# Editing a minibinder against a Flavobacteriaceae lipocalin-like protein

A lone tyrosine stands out on the strands of this binding site, the only aromatic side chain among methionines, leucines, isoleucines and polar residues. It belongs to the target, a lipocalin-like domain-containing protein from Flavobacteriaceae, whose sequence here may cover just one domain.

Target sequence: MKKLQILYLLLVLSASCSAQTNIPTNAKQIIMSKNWIIDGVEKDIYKTTFTNTKMILSLNGNLIGEEEYYLSNNLNECSDGFVQSNVGSNMVGKYIITKKMCMELLTITSTKLVMKSLNNNTITTASPE

Starting binder, 67 residues: NKIYYFEDLDPETKEKIVELSQKIMEMYKNGESLDDVEMFDEGNYVRIEYEGVEYLVPRLVVDMVLS

The two are predicted to dock like this:
């Protein structure tokens, strides 16, 4: 077997890895460190904030909702597969898992948060306050 | 049916929207009828019409608060 065939195989694997969502290993620290303003027509009034155990939603500074959450790579934990003892666990994951819904983390940086609902494919984009 | 940006609304109207949103959430949690609350699917947002006020709510908020 030629060394070039092995190199092409390695390049294909690298390209596949680079196509994955770029979720940093400290994803939970990043999302917890900021008050996230939800982008859109009503910018500045809807915010999401993450504690160790809760995703919190506010409207103009007033609490309107909260859900226990954890991060996970396992889609089987969505909705009926929610594991209560996992709440607050994991410092990284592809998904935010709650009892009501799962959200795929598409982007996490110090300046941007993009989430896709796996229940209905809708997109939430947010920026730090 | 014009859609207004929240940031362009006067402070009294902004405060009313917050109060109505909180009222709708409490009605839902208590199992009260939402028949007077009209909700229209607009993709990443839901347009709500309630008590003479029309506004947009992020879909995430509706999905986590009202479901």
């Amino acid at each position: 077997m030629k060394k070039l065939q092995i190199l092409y195989l390695l390049l294909v694997l690298s390209a596949s890895c680079s196509a994955q969502t770029n979720i940093p290993t400290n994803a939970k620290q990043i999302i917890m460190s900021k008050n996230w303003i939800i982008d859109g027509v009503e910018k500045d009034i809807y915010k999401t904030t993450f504690t160790n155990t809760k995703m919190i939603l506010s409207l103009n500074g007033n609490l309107i909702g909260e859900e226990e959450y954890y991060l996970s790579n396992n889609l089987n934990e969505c909705s009926d597969g929610f594991v209560q003892s996992n709440v607050g666990s994991n410092m990284v994951g592809k998904y935010i898992i709650t009892k009501k819904m799962c959200m795929e983390l598409l982007t996490i940086t110090s300046t941007k948060l993009v989430m896709k609902s796996l229940n209905n494919n809708t997109i939430t984009t947010a920026s730090p306050e | 049916n014009k859609i207004y940006y929240f940031e362009d609304l006067d402070p009294e109207t902004k405060e009313k929207i917050v109060e109505l949103s909180q009222k709708i959430m409490e009605m839902y949690k208590n199992g009260e009828s939402l028949d007077d609350v009209e909700m229209f699917d607009e993709g990443n947002y839901v347009r709500i019409e309630y008590e003479g006020v029309e506004y947009l709510v992020p879909r995430l908020v509706v999905d986590m608060v009202l479901s």

All the structures and effects below are computed predictions, and none comes from a binding measurement.

At the start, the binder's strand 4 and helix 2 lay against that tyrosine, the target's Y46. Helix 2 also covered the target's M55, M101 and M103, while helix 1 reached its N60 and I64. A script chose the edits, and each trial was built on and compared with the current lead, the best design up to that point.

## Trial 1: M25->R

The binder's M25, in helix 1, rested against the target's I64. With arginine there, the design was far less likely to bind, by the model. No reliable bound arrangement emerged, so there were no new contacts to inspect. A charged group probably fitted badly beside a hydrocarbon side chain that offers it no hydrogen bonds.

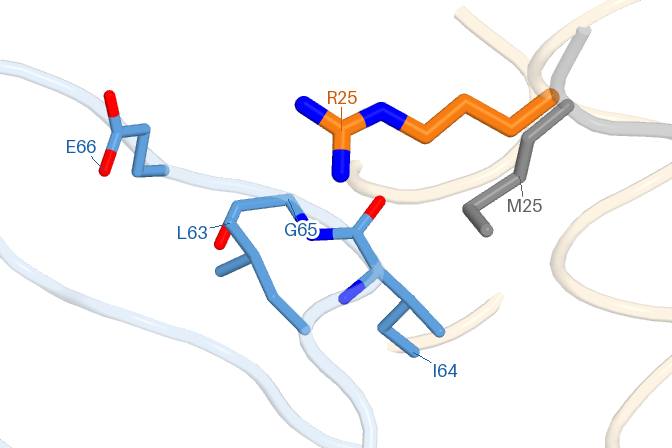
M25->R, laid onto the earlier design's pose near the target's L63, I64, G65 and E66, with the old side chain gray, the new one orange and target residues blue. Here and below, any dashes link polar atoms that lie close in one sampled model; the discussion ignores those that don't recur across predictions.

## Trial 2: Q22->M

Q22, also in the binder's helix 1, only grazed the target's N62. Predicted affinity increased greatly, and this variant became the current lead. The methionine settled against the target's L59, N62 and I64. It has about the reach of glutamine but a nonpolar end, which likely let it cover the leucine and isoleucine without burying an amide.

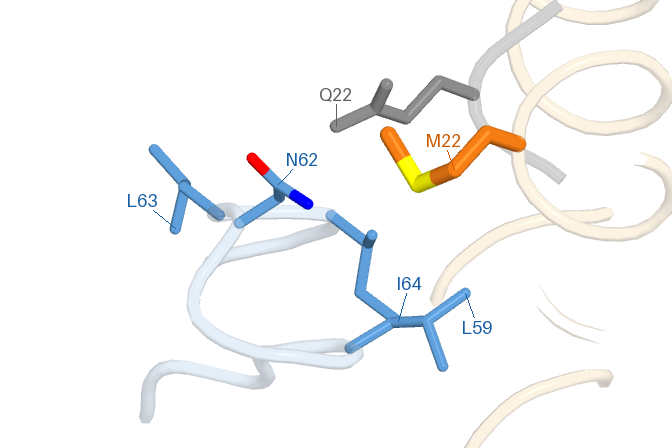
Q22->M with the target's L59, N62, L63 and I64.

## Trial 3: Y45->W

On the binder's strand 3, Y45 hydrogen-bonded to the backbone of the target's D39 and lay against its G40 and V41. The prediction came out about even, and the tyrosine was kept. Tryptophan lay along the same stretch of loop without the hydrogen bond, so its broader ring may have made up for that loss.

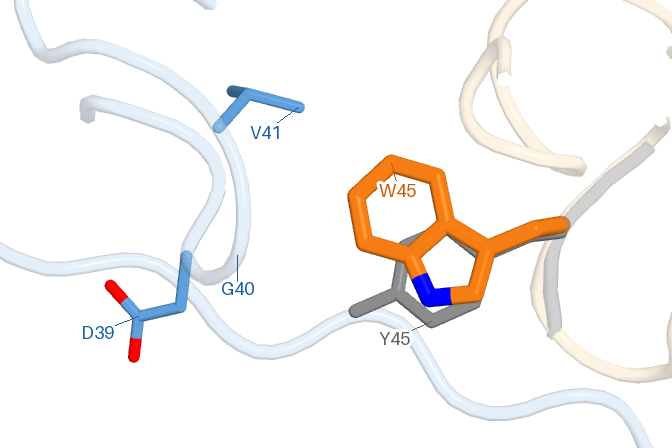
Y45->W beside the target's D39, G40 and V41.

## Trial 4: N44->V + Y55->K + R59->K + L60->V

The binder's loop residue N44 touched the target's I123 and hydrogen-bonded to its backbone, while the binder's Y55 had no lasting contact. In helix 2, R59 leaned on the target's T122, and L60 sat among its M55, M101, M103 and T124.

The variant was a far poorer predicted binder and was dropped. The model could not place it with confidence. Valine cannot form asparagine's side-chain hydrogen bond and has less reach than leucine, but the damage could not be assigned to any one edit.

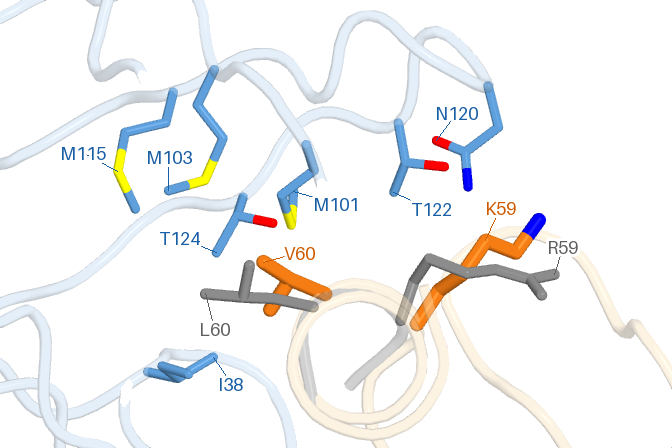
L60->V + R59->K, with target residues including M101, M103, T122 and T124.

## Trial 5: Y4->A + F6->I + Y55->N + V61->E

The binder's Y4 brushed the target's G40, V41 and E42, and its F6 rested on the target's E42 and I45. Binder Y55 had no steady partner, and binder V61 touched the target's Y46.

The modelled interface deteriorated, so the current lead stayed. The binder's A4 and I6 made no lasting contact, its N55 hydrogen-bonded to the target's Y46, and its E61 lay against the target's Y46 and I64. Nearby contacts shifted too, with binder M22 leaving the target's I64. Lost aromatic contacts or a charge in nonpolar surroundings may have outweighed the new bond.

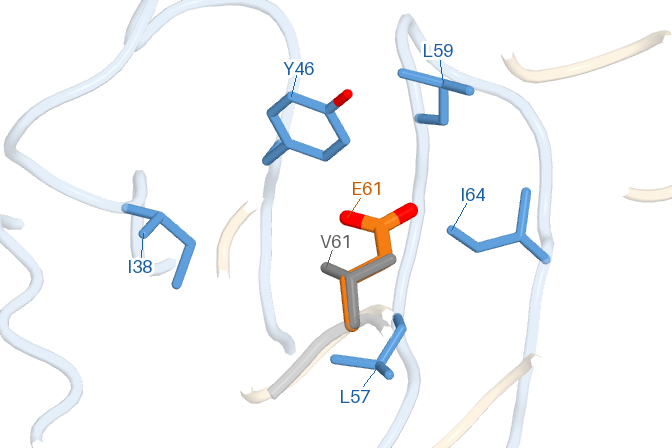
V61->E among the target's I38, Y46, L57, L59 and I64.

## Trial 6: N44->G

The binder's N44 lay against the target's I123 and hydrogen-bonded to its backbone. Glycine came out behind in the prediction and was not kept. It lost both interactions and merely skimmed the target's T122. The asparagine probably helped fasten the binder's loop to this strand, and glycine may also have made the loop floppier.

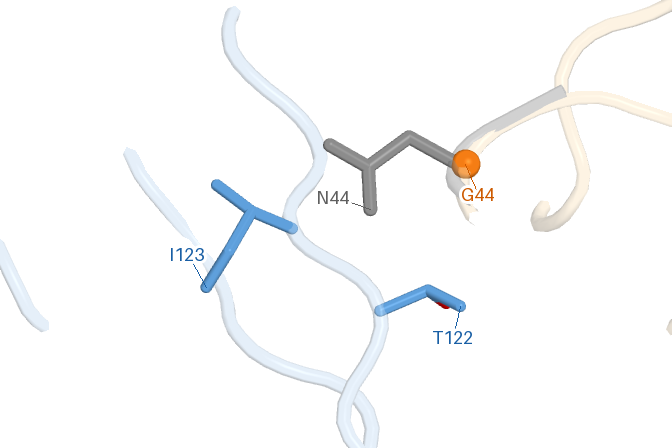
N44->G next to the target's T122 and I123.

## Trial 7: F6->Y + I17->V + M22->L + S67->N

The binder's F6 touched the target's E42 and I45, its I17 had no steady contact, and its M22 met the target's L59, N62 and I64. The backbone of binder S67 hydrogen-bonded to the target's K100.

Together these edits gave a better predicted binder, which became the current lead. Binder L22 kept the target's L59 and N62, while binder Y6 and N67 only grazed the target's E42 and K100, respectively. V17 still had no partner. The gains appeared elsewhere: the backbones of binder D8 and L9 hydrogen-bonded to the target's E42, and L9 also nestled against it. A reseated binder loop may have helped, though no single edit could be credited.

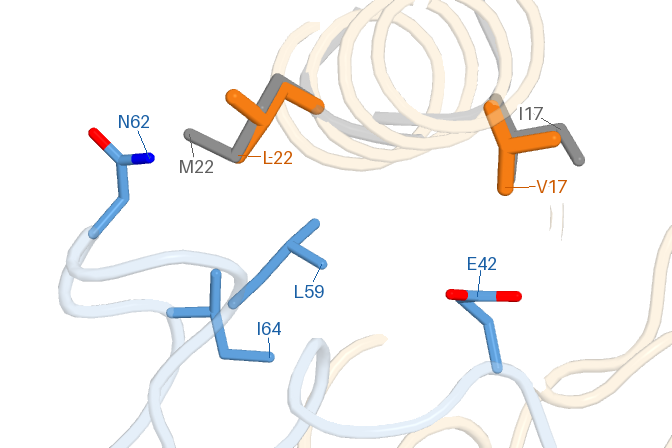
M22->L + I17->V, with the target's E42, L59, N62 and I64.

## Trial 8: Y6->R + E7->R + P58->F + R59->K

Binder Y6 skimmed the target's E42, and binder E7 shared a backbone hydrogen bond with the target's K43. The binder's P58 fitted against the target's I38, V41 and Y46, and its R59 against the target's T122.

Predicted affinity decreased sharply, and the set was discarded. Binder R6 and R7 formed salt bridges with the target's D39 and E42, and K59 retained the target's T122. However, binder F58 lay on the target's I38, D39 and G40, away from Y46, and the bonds from binder D8 and L9 disappeared. Exposed salt bridges often add little, and perhaps could not offset a bulky ring in the proline's place.

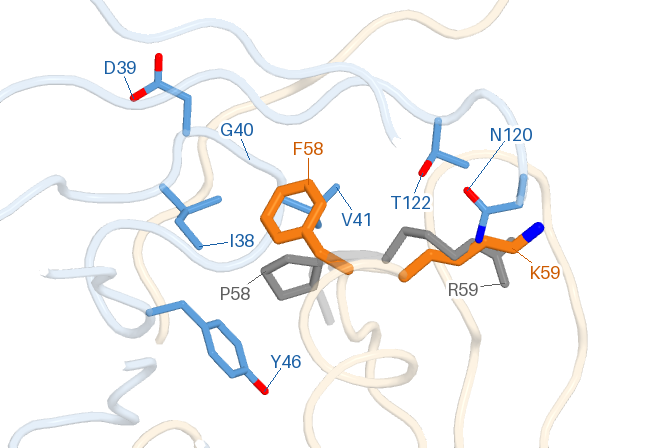
P58->F + R59->K, with target residues including I38, V41, Y46 and T122.

## Trial 9: L22->F + P58->V + R59->E + L60->I

The binder's L22 met the target's L59 and N62, and its P58 met the target's I38, V41 and Y46. Binder R59 touched the target's T122, and binder L60 the target's M55, M101 and T124.

This combination fell far behind in the prediction and was set aside. It yielded no dependable complex. Three edits changed nonpolar shapes and one reversed a charge, so the cause remained open.

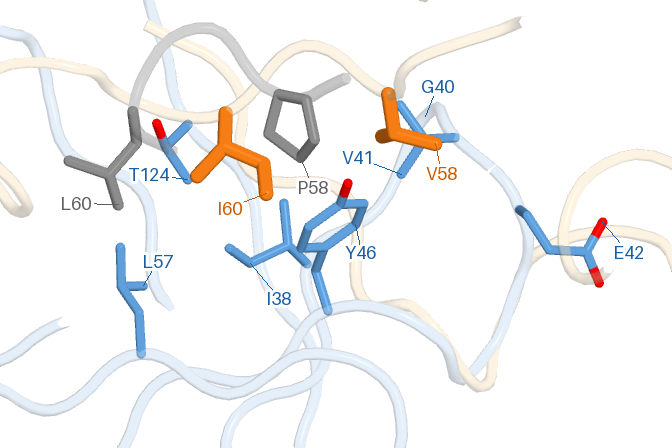
L60->I + P58->V, laid onto the earlier design's pose, with target residues including I38, V41, Y46, L57 and T124.

## Trial 10: L22->V

The binder's L22 lay against the target's L59 and N62. Shortening it made the design much less likely to bind, by the model, and leucine stayed. Valine lost the target's L59 and scarcely reached its N62. The binder's D8 and L9 also let go of the target's E42, as its Y6 moved in. Since glutamine had also done poorly, position 22 appeared to need both length and nonpolar character.

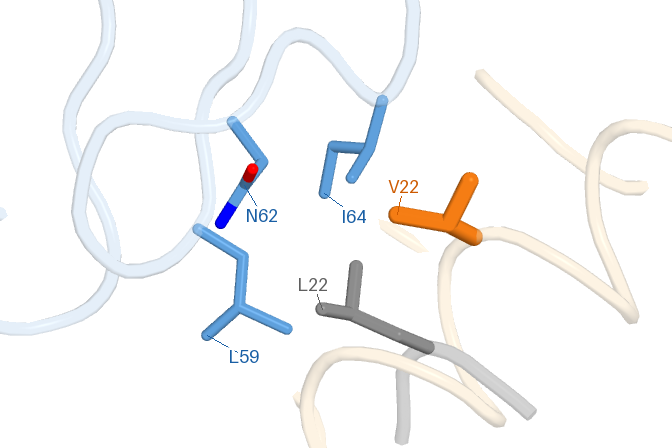
L22->V facing the target's L59, N62 and I64.

## Trial 11: V18->I

V18, in the binder's helix 1, touched the target's I45, L59 and N60. Predicted affinity was essentially unchanged, and valine was retained. Isoleucine kept the target's L59 and N60 but not I45. The extra carbon was apparently tolerated without adding useful contact.

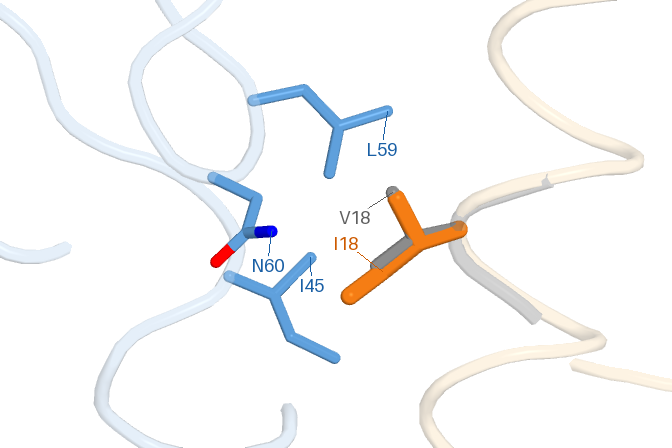
V18->I with the target's I45, L59 and N60.

## Trial 12: M64->F

The binder's M64, in helix 2, lay among the target's M55, L57, E67 and M101, and its backbone hydrogen-bonded to the target's K100. Phenylalanine made a poorer predicted binder and was not adopted. The ring kept all of these contacts and added the target's G65 and E66, while binder D8 and L9 lost the target's E42. Broader contact was evidently not enough, and a flexible methionine may have fitted better than a rigid ring.

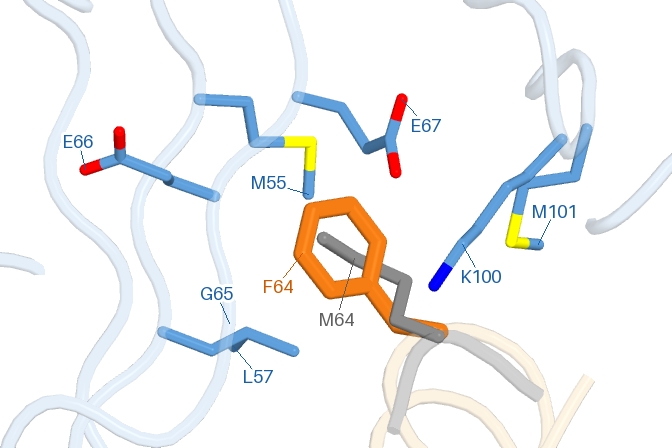
M64->F amid the target's M55, L57, G65, E66, E67, K100 and M101.

## Trial 13: M25->S

In the current lead, binder M25 covered the target's L59 and I64. The modelled interface deteriorated severely, so methionine remained. Serine made only glancing contact with the target's I64, and the binder's D8 and L9 again released the target's E42. Long, charged arginine and small, polar serine had both fared badly, suggesting that this spot needed a sizeable nonpolar side chain.

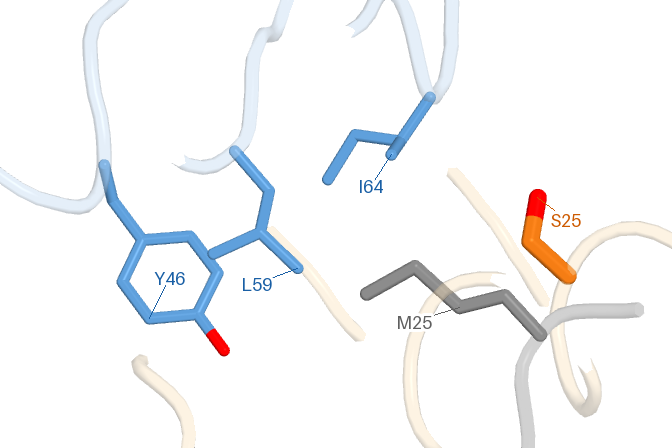
M25->S near the target's Y46, L59 and I64.

## Trial 14: E7->Q + V18->L + L56->I + M64->Q

Binder E7 shared its backbone bond with the target's K43, binder V18 touched the target's I45, L59 and N60, and binder L56 brushed the target's G40 and V41. Binder M64 sat among the target's M55, L57, E67 and M101.

A large decrease in predicted affinity followed, leaving the current lead in place. The backbone of binder Q7 bonded to the target's E42 instead, displacing the contacts from D8 and L9. Binder L18 lost the target's I45, and binder I56 rested on the target's V41. Binder Q64 lost the target's M55 and M101, so an amide beside these methionines was one plausible cost among several.

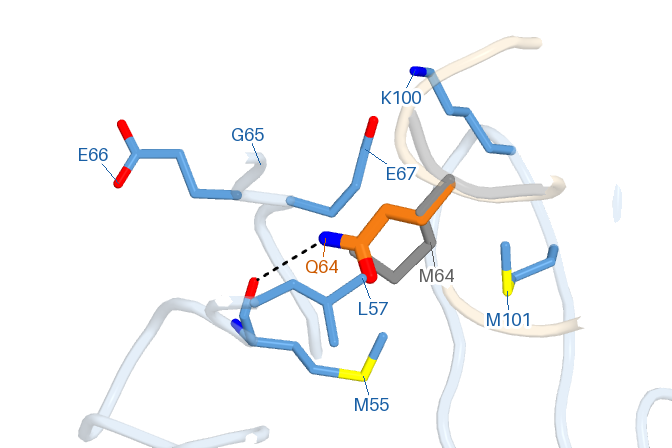
M64->Q with target residues including M55, L57, E67 and M101.

## Trial 15: K14->D + L22->T + M64->Y + V65->Q

The binder's K14 lay along the target's E42 and I45 and hydrogen-bonded to the backbone of its K43. Binder L22 met the target's L59 and N62, binder M64 its M55, L57, E67 and M101, and binder V65 its I64.

By the model, this variant was far less likely to bind, and it was not carried forward. Binder D14 formed a salt bridge with the target's K43, and binder Y64 and Q65 hydrogen-bonded to the target's backbone at E66 and I64. Yet binder T22 hardly reached the target's L59, Y64 lost the target's M55, and binder E7 came close to the like-charged target E42. The new polar bonds probably could not repay the lost nonpolar contact.

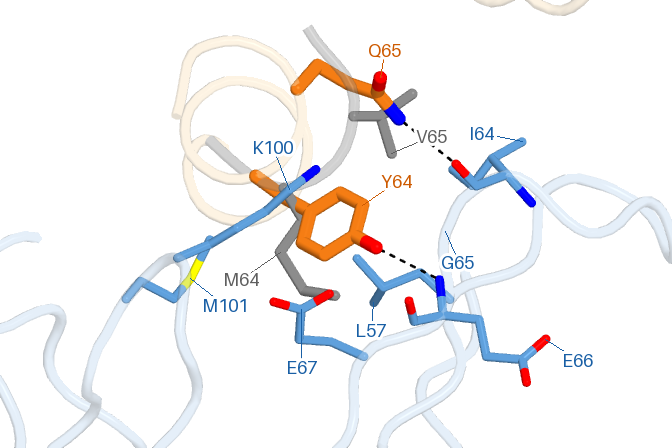
M64->Y + V65->Q, with target residues including L57, I64, E66 and M101.

## Trial 16: R59->Q

The binder's R59 leaned on the target's T122. Glutamine came out roughly level in the prediction, and arginine was kept. The contact with the target's T122 persisted, suggesting that positive charge was dispensable here. The hydrogen bonds from binder D8 and L9 to the target's E42 vanished without evident cost, so their loss alone was a weak explanation for other results.

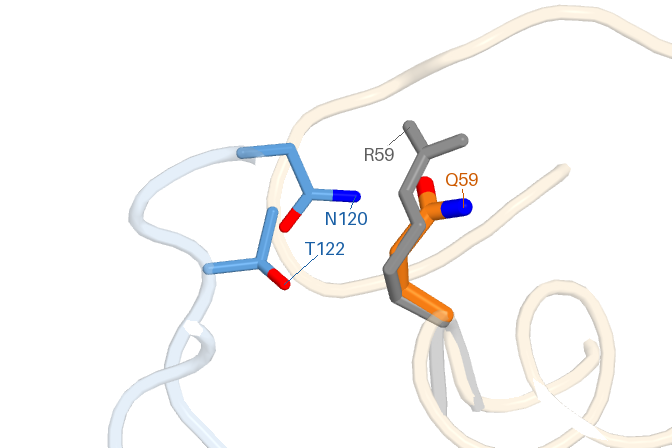
R59->Q beside the target's N120 and T122.

## Trial 17: R59->S

Again the edit replaced the binder's R59, which rested on the target's T122. The result was a much poorer predicted binder, and it was dropped. Serine still touched the target's T122, while binder D8 and L9 left the target's E42. These contacts did not explain so large a change, although arginine and glutamine both have a length that serine lacks.

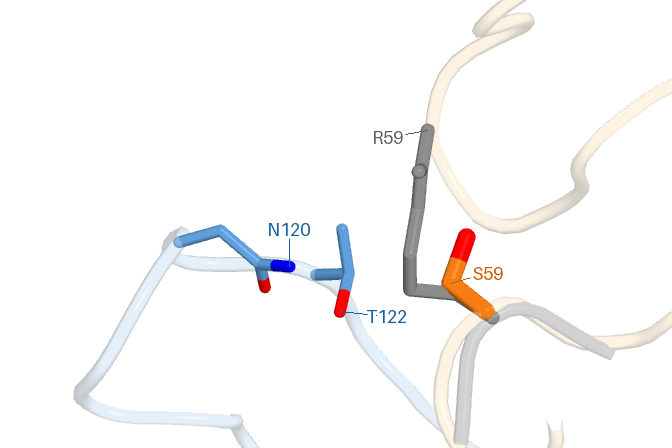
R59->S beside the target's N120 and T122.

## The resulting design and what the target favors

The best design was that of trial 7, which carried F6->Y + I17->V + Q22->L + S67->N relative to the start. It was a far better predicted binder than the starting design, with a confidently modelled interface.

Final sequence: NKIYYYEDLDPETKEKVVELSLKIMEMYKNGESLDDVEMFDEGNYVRIEYEGVEYLVPRLVVDMVLN

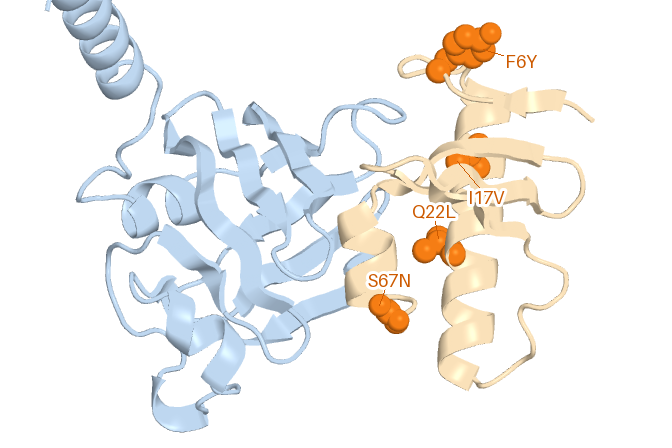
The whole final complex, with the target pale blue, the binder pale orange and the side chains that differ from the start as orange spheres.

The predictions most clearly favored nonpolar side chains long enough to reach the target's L59 and I64: leucine or methionine at binder position 22, and methionine at 25. Binder position 18 accepted valine or isoleucine. At 64, methionine did better than phenylalanine against the target's M55, L57 and M101.

Asparagine was preferred to glycine at binder position 44, where it bonded to the backbone of the target's I123. Position 59 took a long side chain, arginine or glutamine, and position 45 took tyrosine or tryptophan. The binder's P58 and V61 on the target's Y46, and its L60 on the target's M55 and M101, also carried the modelled interface. They were changed only in groups, so the case for keeping them was less direct.

The predictions argued against short or polar residues at binder positions 22 and 25, against serine at 59, and against trading close nonpolar contact for extra salt bridges or hydrogen bonds.